# A helical minibinder on the sheet of a bacterial enoyl-CoA hydratase/phosphate acetyltransferase

The starting design was a 94-residue minibinder that laid its third and fourth helices against strands and a loop of its target, a bacterial bifunctional enoyl-CoA hydratase/phosphate acetyltransferase. All structures and changes in binding were predicted computationally, not measured at the bench.

Target sequence, possibly a single domain of the enzyme: MSADNGWSNTLNGMPAAGSSAERSKTMSMRDIELFTEITGDRNPLHYDEELAKQSPFGGLIVQGGVTSGMLNAIVAEALPGPGTVFLGMELKFSKGVLVGDTVTGRVEVKSVREDKPICSVEVSVVNQRGEVCLSGTATTYTMPLKKA

Starting binder: GILELASQIQEAAREISRNPPNSKKAERRLKRLLKKALPELERLAAGAGSEALKEAAEMGATLARAALKQWDKSRSLFVLISKVLVRNVRAKLQ

Computed backbone of the complex, before any changes:
Amino acid sequence: MSADNGWSNTLNGMPAAGSSAERSKTMSMRDIELFTEITGDRNPLHYDEELAKQSPFGGLIVQGGVTSGMLNAIVAEALPGPGTVFLGMELKFSKGVLVGDTVTGRVEVKSVREDKPICSVEVSVVNQRGEVCLSGTATTYTMPLKKA
Amino acid sequence: GILELASQIQEAAREISRNPPNSKKAERRLKRLLKKALPELERLAAGAGSEALKEAAEMGATLARAALKQWDKSRSLFVLISKVLVRNVRAKLQ
């Protein structure tokens, strides 16, 4: 390895600024149930159909953490790739994600440090109607997972 | 037709990603293509022979309008929503 940088031992190498990755998912009651098992979040907005129907959302919504969890999958599976964790996130939740919605998440690299495996990324999630459900920015760190 | 417009939209969206510093020409083309697609989707919805076709065309029109709201605000969302439109057209209006 002739010219090492902070990404030299990461599995996917240094990402290019401007590169992006996307992932889609159709949300279900199972997703709500799994998130409740993880966190204990049983907010009636996720379970009480009549209350949710009469709310501004018009139906059952997934917990916000289910939606933002799409971003974890993108950074860890695709871009920057395996070994990646979030160091920080600033997120705006602007629309509830209904049970039955198909959402698409996107991570776009804004800047890349060469001296450490750290990125600044722009993140978003939109639904099948083109509505923005989640937008924001994050900082990622990618663990060096290559072995000698 | 609408399938040909979807292919052109996808190409313009991919061109924006291919050369980000020099994406303005592709952005203008994508905007123009979406402006062409919107009335075509509206006409398809109005003339639809089934509820399924009508719903798919209406969703397509909604997506085109949503993308057009983003063109001068967020390149990332403009591209993303345009790709969701292409997916909808290919899956449901084929």

Helix 4 made most of the contacts. Its Leu80 sat among target Glu22, Thr104, Arg106 and Val126, flanked by the binder's hydrophobic Leu77, Val79 and Ile81. Binder Arg75 and Lys83 formed salt bridges, while Ser76 and Arg87 supplied hydrogen bonds. Alongside, Met59, Leu63 and Ala66 of helix 3 covered the target loop at Arg129 and Gly130.

Each step altered the baseline, meaning the best design up to that point, and was compared with it.

## Helix 3 and the target loop

Step 1 combined p.Ala66Gly and p.Gln70Ala, and predicted affinity decreased sharply. Ala66 had rested on target Gly130, while Gln70 only grazed target Val132. The variant could not be placed reliably on the target. Glycine removes a methyl group and tends to loosen a helix, which may have mattered, but the effects of the two substitutions could not be separated.

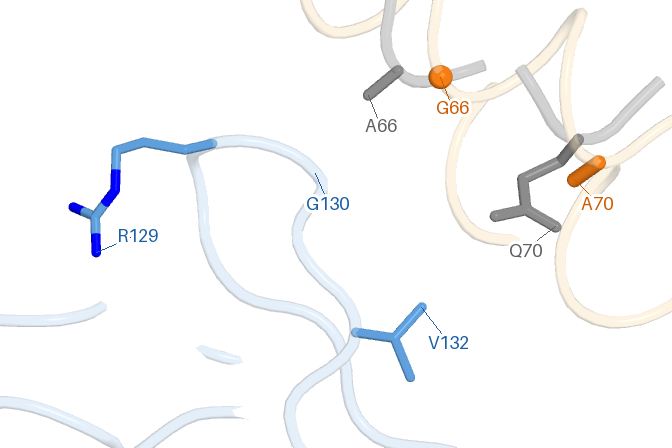
The p.Ala66Gly and p.Gln70Ala sites, with old side chains in gray, new ones in orange and target Arg129, Gly130 and Val132 in blue. Each close-up shows one of several predicted models, with close polar atoms joined by dashes; the description keeps to bonds found in a majority of the models.

In step 2, p.Leu63Tyr ranked far worse. Leucine had lain against target Arg129, and with tyrosine no dependable binding arrangement emerged. The aromatic ring was probably too large for the space between helix and loop.

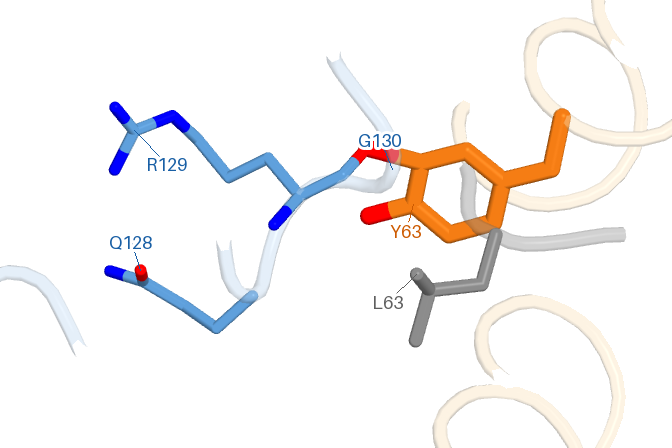
The p.Leu63Tyr substitution beside target Gln128, Arg129 and Gly130.

## The C-terminal part of helix 4

Step 3, p.Lys83Gln, gave a predicted loss. Lys83 had formed a salt bridge with target Glu22 while lying near the similarly charged target Arg106. Neutral glutamine would remove both attraction and repulsion. Its placement was uncertain, but the result suggested that the attraction was worth more.

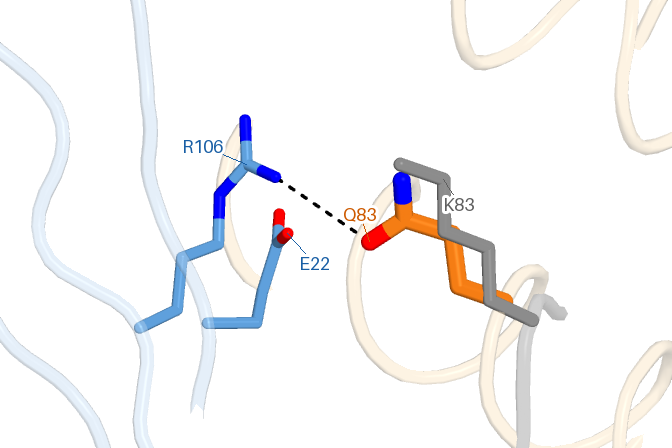
The p.Lys83Gln substitution with target Glu22 and Arg106.

With p.Val84His in step 4, predicted affinity fell steeply. Valine had only brushed target Thr104, Val126, Asn127 and Gln128, and the histidine variant yielded no trustworthy complex. Light contact apparently did not mean room for a larger, more polar side chain. The starting design remained the baseline.

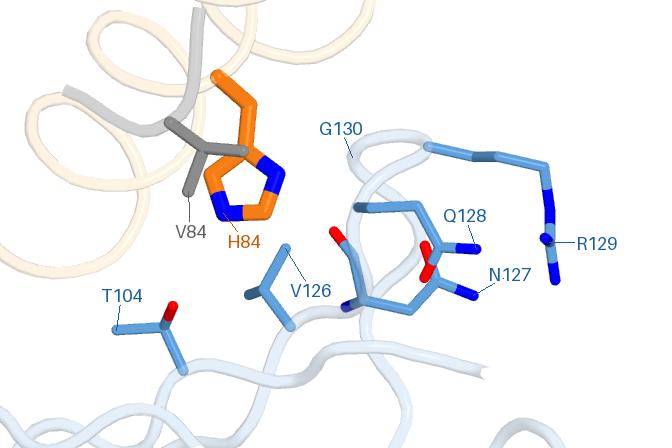
The p.Val84His substitution among target Thr104, Val126, Asn127 and Gln128.

## The binder's loops and the rim

Step 5 introduced p.Pro21Gln, and predicted affinity increased. The proline, in a binder loop, had made no persistent contact with the target, whereas glutamine hydrogen-bonded to the backbone of target Ala17. Binder Lys83 also settled against target Glu22. A flexible side chain ending in an amide suits an accessible backbone, and the new bond plausibly secured this edge. The variant became the baseline.

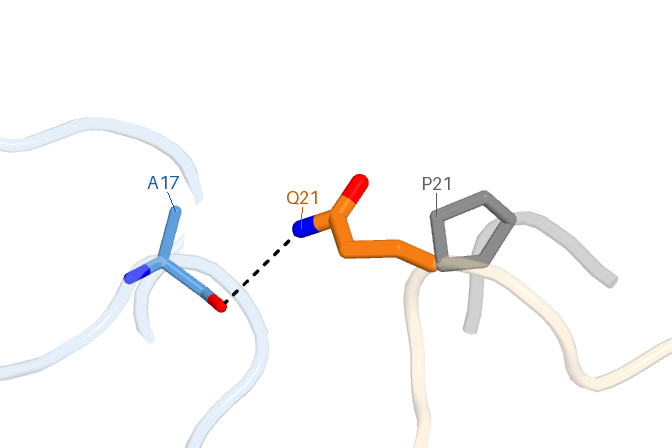
The p.Pro21Gln substitution near target Ala17.

Step 6 paired p.Ser74Lys with p.Val84His and produced a large predicted loss. In the baseline, the binder's loop residue Ser74 hydrogen-bonded to target Glu122, and Val84 now leaned on target Gln128. The variant's contacts could not be read with confidence. Since histidine alone had already been costly, the result said little about the lysine.

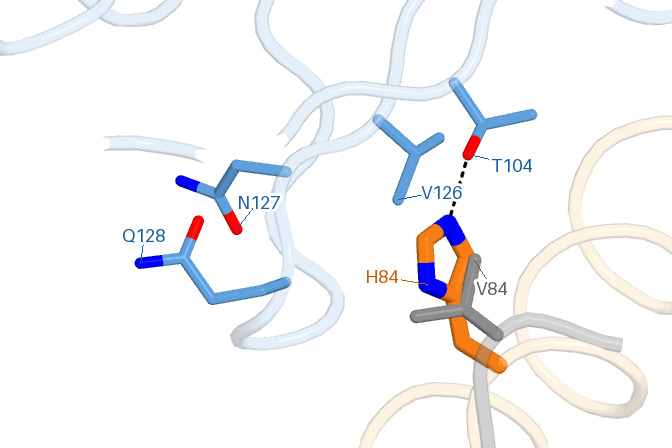
The p.Val84His site with target Thr104, Val126, Asn127 and Gln128.

## The start of helix 4 on the sheet

The variant in step 7, p.Val79Asp, ranked far worse. Val79 had lain against target Arg106. An acid beside an arginine might look attractive, but no convincing bound structure resulted. The site probably called for nonpolar contact along the arginine side chain, and aspartate is both expensive to bury and poor at supporting a helix.

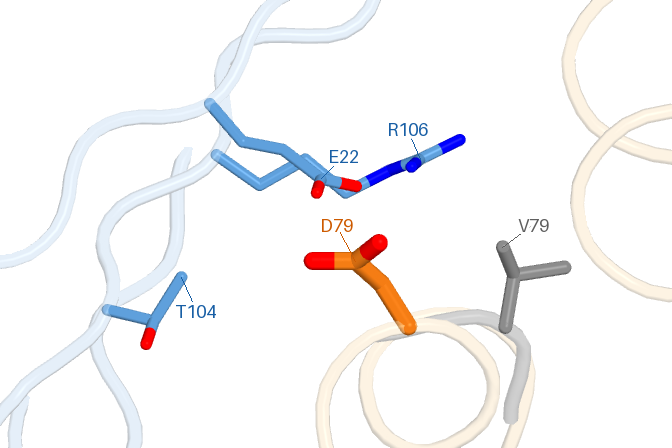
The p.Val79Asp variant overlaid on the earlier design's pose, with target Glu22, Thr104 and Arg106.

Step 8 made p.Arg75Asn, which greatly decreased predicted affinity. Arg75 had been salt-bridged to target Glu108, and without it the binder's position became uncertain. Asparagine, short and uncharged, presumably could not stand in for that pairing.

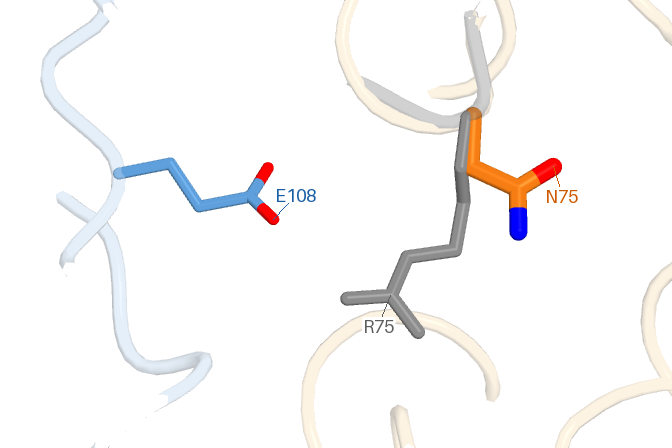
The p.Arg75Asn substitution opposite target Glu108.

In step 9, p.Ser76Asn brought a large predicted loss. Serine had hydrogen-bonded to target Arg106 and Glu108. Asparagine bonded to target Arg106, Ser124 and the backbone of Glu122, and pressed against Arg106, Glu108 and Glu122. Binder Leu77 also gained contact with target Ser124. These richer contacts did not readily explain the result, although the missing hydrogen bond to Glu108, or crowding, may have contributed.

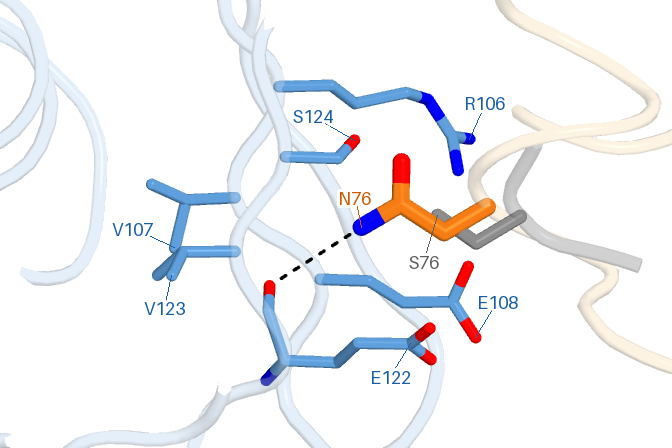
The p.Ser76Asn substitution with target Arg106, Glu108, Glu122 and Ser124.

## The flanks of the central patch

Step 10, p.Ser17Lys in helix 1, ranked worse. Serine had skimmed target Gly18, Ser20 and Arg106, and lysine kept only a faint contact with Ser20. A new hydrogen bond from binder Arg75 to the backbone of target Gly18 did not compensate. Added positive charge near target Arg106 was a plausible cause.

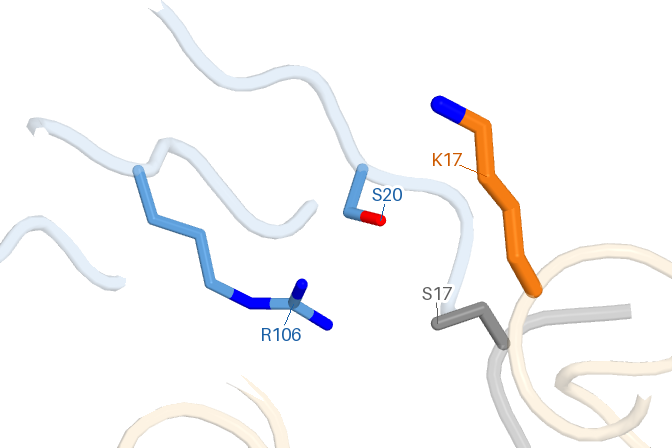
The p.Ser17Lys substitution near target Ser20 and Arg106.

Step 11 applied p.Val84His alone to the Gln21 baseline, and predicted affinity decreased markedly. Where valine had rested on target Gln128, histidine again left the complex poorly defined. This supported the view that histidine was enough to account for the loss in step 6.

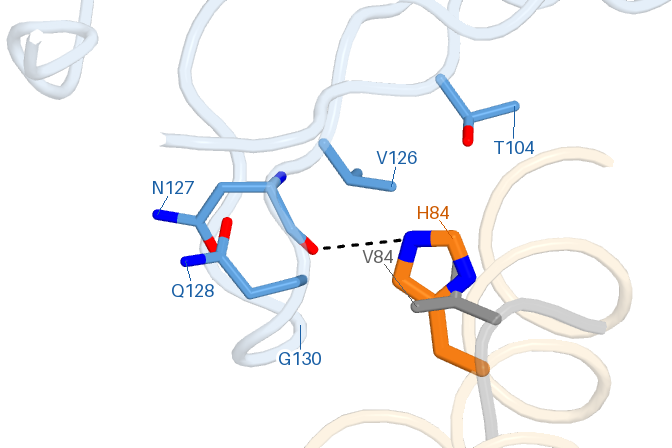
The p.Val84His substitution beside target Thr104, Val126, Gln128 and Gly130.

In step 12, p.Leu63Ile in helix 3 gave a predicted gain and was carried forward. Isoleucine kept leucine's contact with target Arg129 and also reached Gly130. Elsewhere, binder Ser76 closed against target Glu108 and Glu122, and binder Leu77 against target Ser124, while binder Lys83 lost its close packing with target Glu22. Unlike tyrosine, isoleucine changed shape without adding bulk, which may have let both helices sit more snugly.

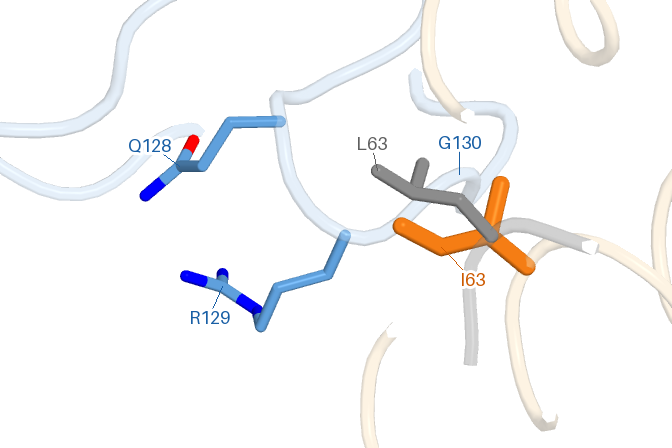
The p.Leu63Ile substitution against target Gln128, Arg129 and Gly130.

## Around the sheet's charged residues

Step 13 joined p.Ser17Glu with p.Leu77Ile, and the pair ranked better. Ser17 had made only glancing contact with target Ser20 and Arg106. Glutamate formed a salt bridge with that arginine, despite lying near the negative target Glu22. On helix 4, Leu77 had touched target Ser124 and Val132, and isoleucine retained only Ser124. Binder Ile81 gained contact with target Gly130, and binder Ser76 lost its packing against target Glu122.

A benefit from the salt bridge would fit the earlier loss with lysine at position 17, but neither substitution was tested alone, so neither could be given the credit. Both entered the baseline.

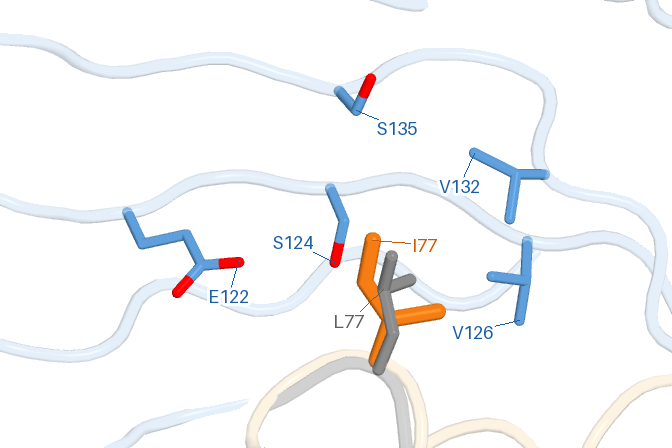
The p.Leu77Ile site with target Glu122, Ser124, Val126, Val132 and Ser135.

With p.Arg75Ala in step 14 came a large decrease in predicted affinity. Arg75 had paired with target Glu108 while sitting close to the positive target Lys110. The alanine variant had no well-defined position on the target. As with asparagine, losing the salt bridge seemed to cost more than any relief from repulsion could repay.

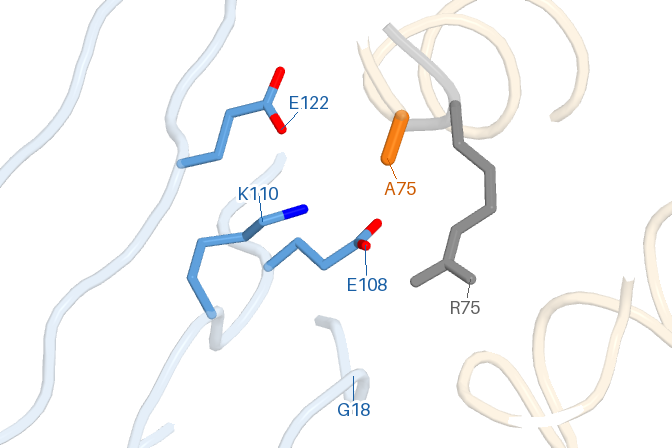
The p.Arg75Ala variant overlaid on the earlier design's pose, with target Gly18, Glu108, Lys110 and Glu122.

## Along the target loop from Gln128 to Gly130

Step 15, p.Val84Lys, resulted in a predicted loss. Lysine exchanged valine's contact with target Gln128 for a hydrogen bond to target Thr104 and packing against Val126 and Asn127. Meanwhile, binder Arg87 lost its own bond to Thr104, and binder Gln21 lost its bond to target Ala17. The longer side chain appeared to make its contacts at the expense of existing ones, and valine stayed.

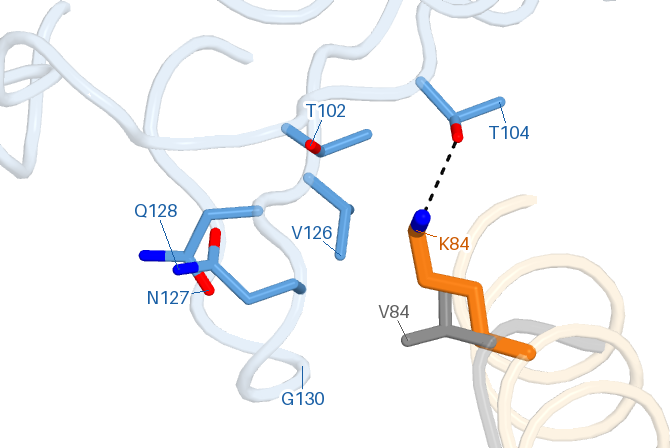
The p.Val84Lys substitution among target Thr104, Val126, Asn127 and Gln128.

In step 16, p.Ala66Asn increased predicted affinity and was kept. In this baseline, alanine scarcely reached target Gly130. Asparagine lay against that glycine and hydrogen-bonded to the backbone of target Arg129. Glycine leaves the neighbouring main chain accessible, which probably made this loop a good partner for a short amide.

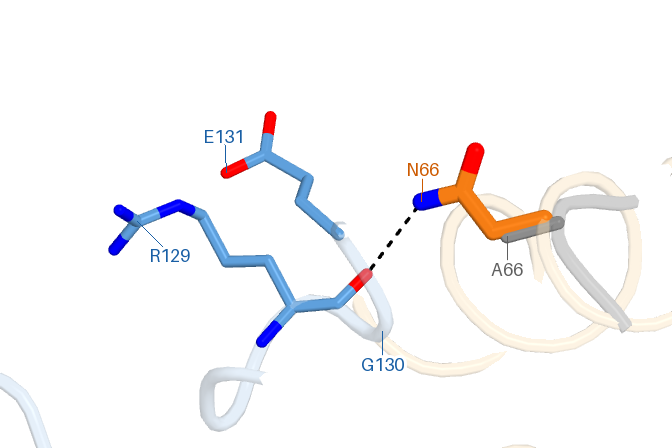
The p.Ala66Asn substitution beside target Arg129, Gly130 and Glu131.

## The interface as a whole

The best design came from step 16 and ranked far better than the start, with a confidently predicted interface. It carried p.Ser17Glu, p.Pro21Gln, p.Leu63Ile, p.Ala66Asn and p.Leu77Ile.

Final binder: GILELASQIQEAAREIERNPQNSKKAERRLKRLLKKALPELERLAAGAGSEALKEAAEMGATIARNALKQWDKSRSIFVLISKVLVRNVRAKLQ

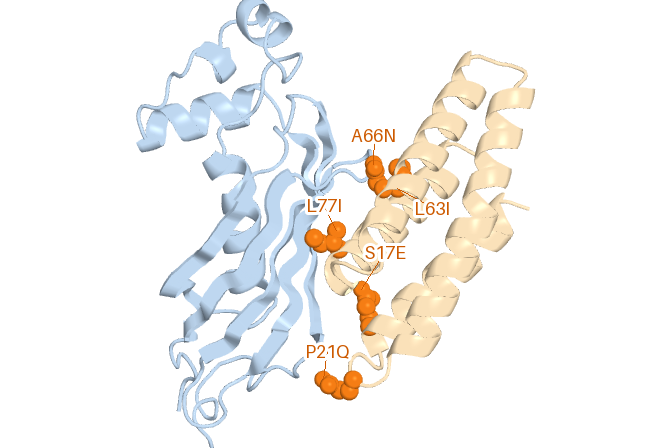
The whole final complex, with the target in pale blue, the binder in pale orange and side chains that differ from the start as orange spheres.

The predictions favored a binder with an aliphatic face on helix 4. Val79 lay on target Arg106, Val84 on target Gln128, and Ile77 on target Ser124 and, in the final complex, Val132. Binder Leu80 and Ile81 completed this face, though neither was varied.

Around that patch, the favored side chains matched the target's charges: binder Arg75 for target Glu108, binder Lys83 for target Glu22 and, less certainly, binder Glu17 for target Arg106. A small hydroxyl suited binder position 76. Against the target's loops, the predictions preferred isoleucine at binder position 63 and amides able to reach the backbone at 21 and 66.

The changes to avoid, by the same predictions, were removing the positive charge at binder position 75 or 83, adding one at 17, placing an acid at 79, enlarging 76, and putting an aromatic ring at 63 or a larger polar residue at 84.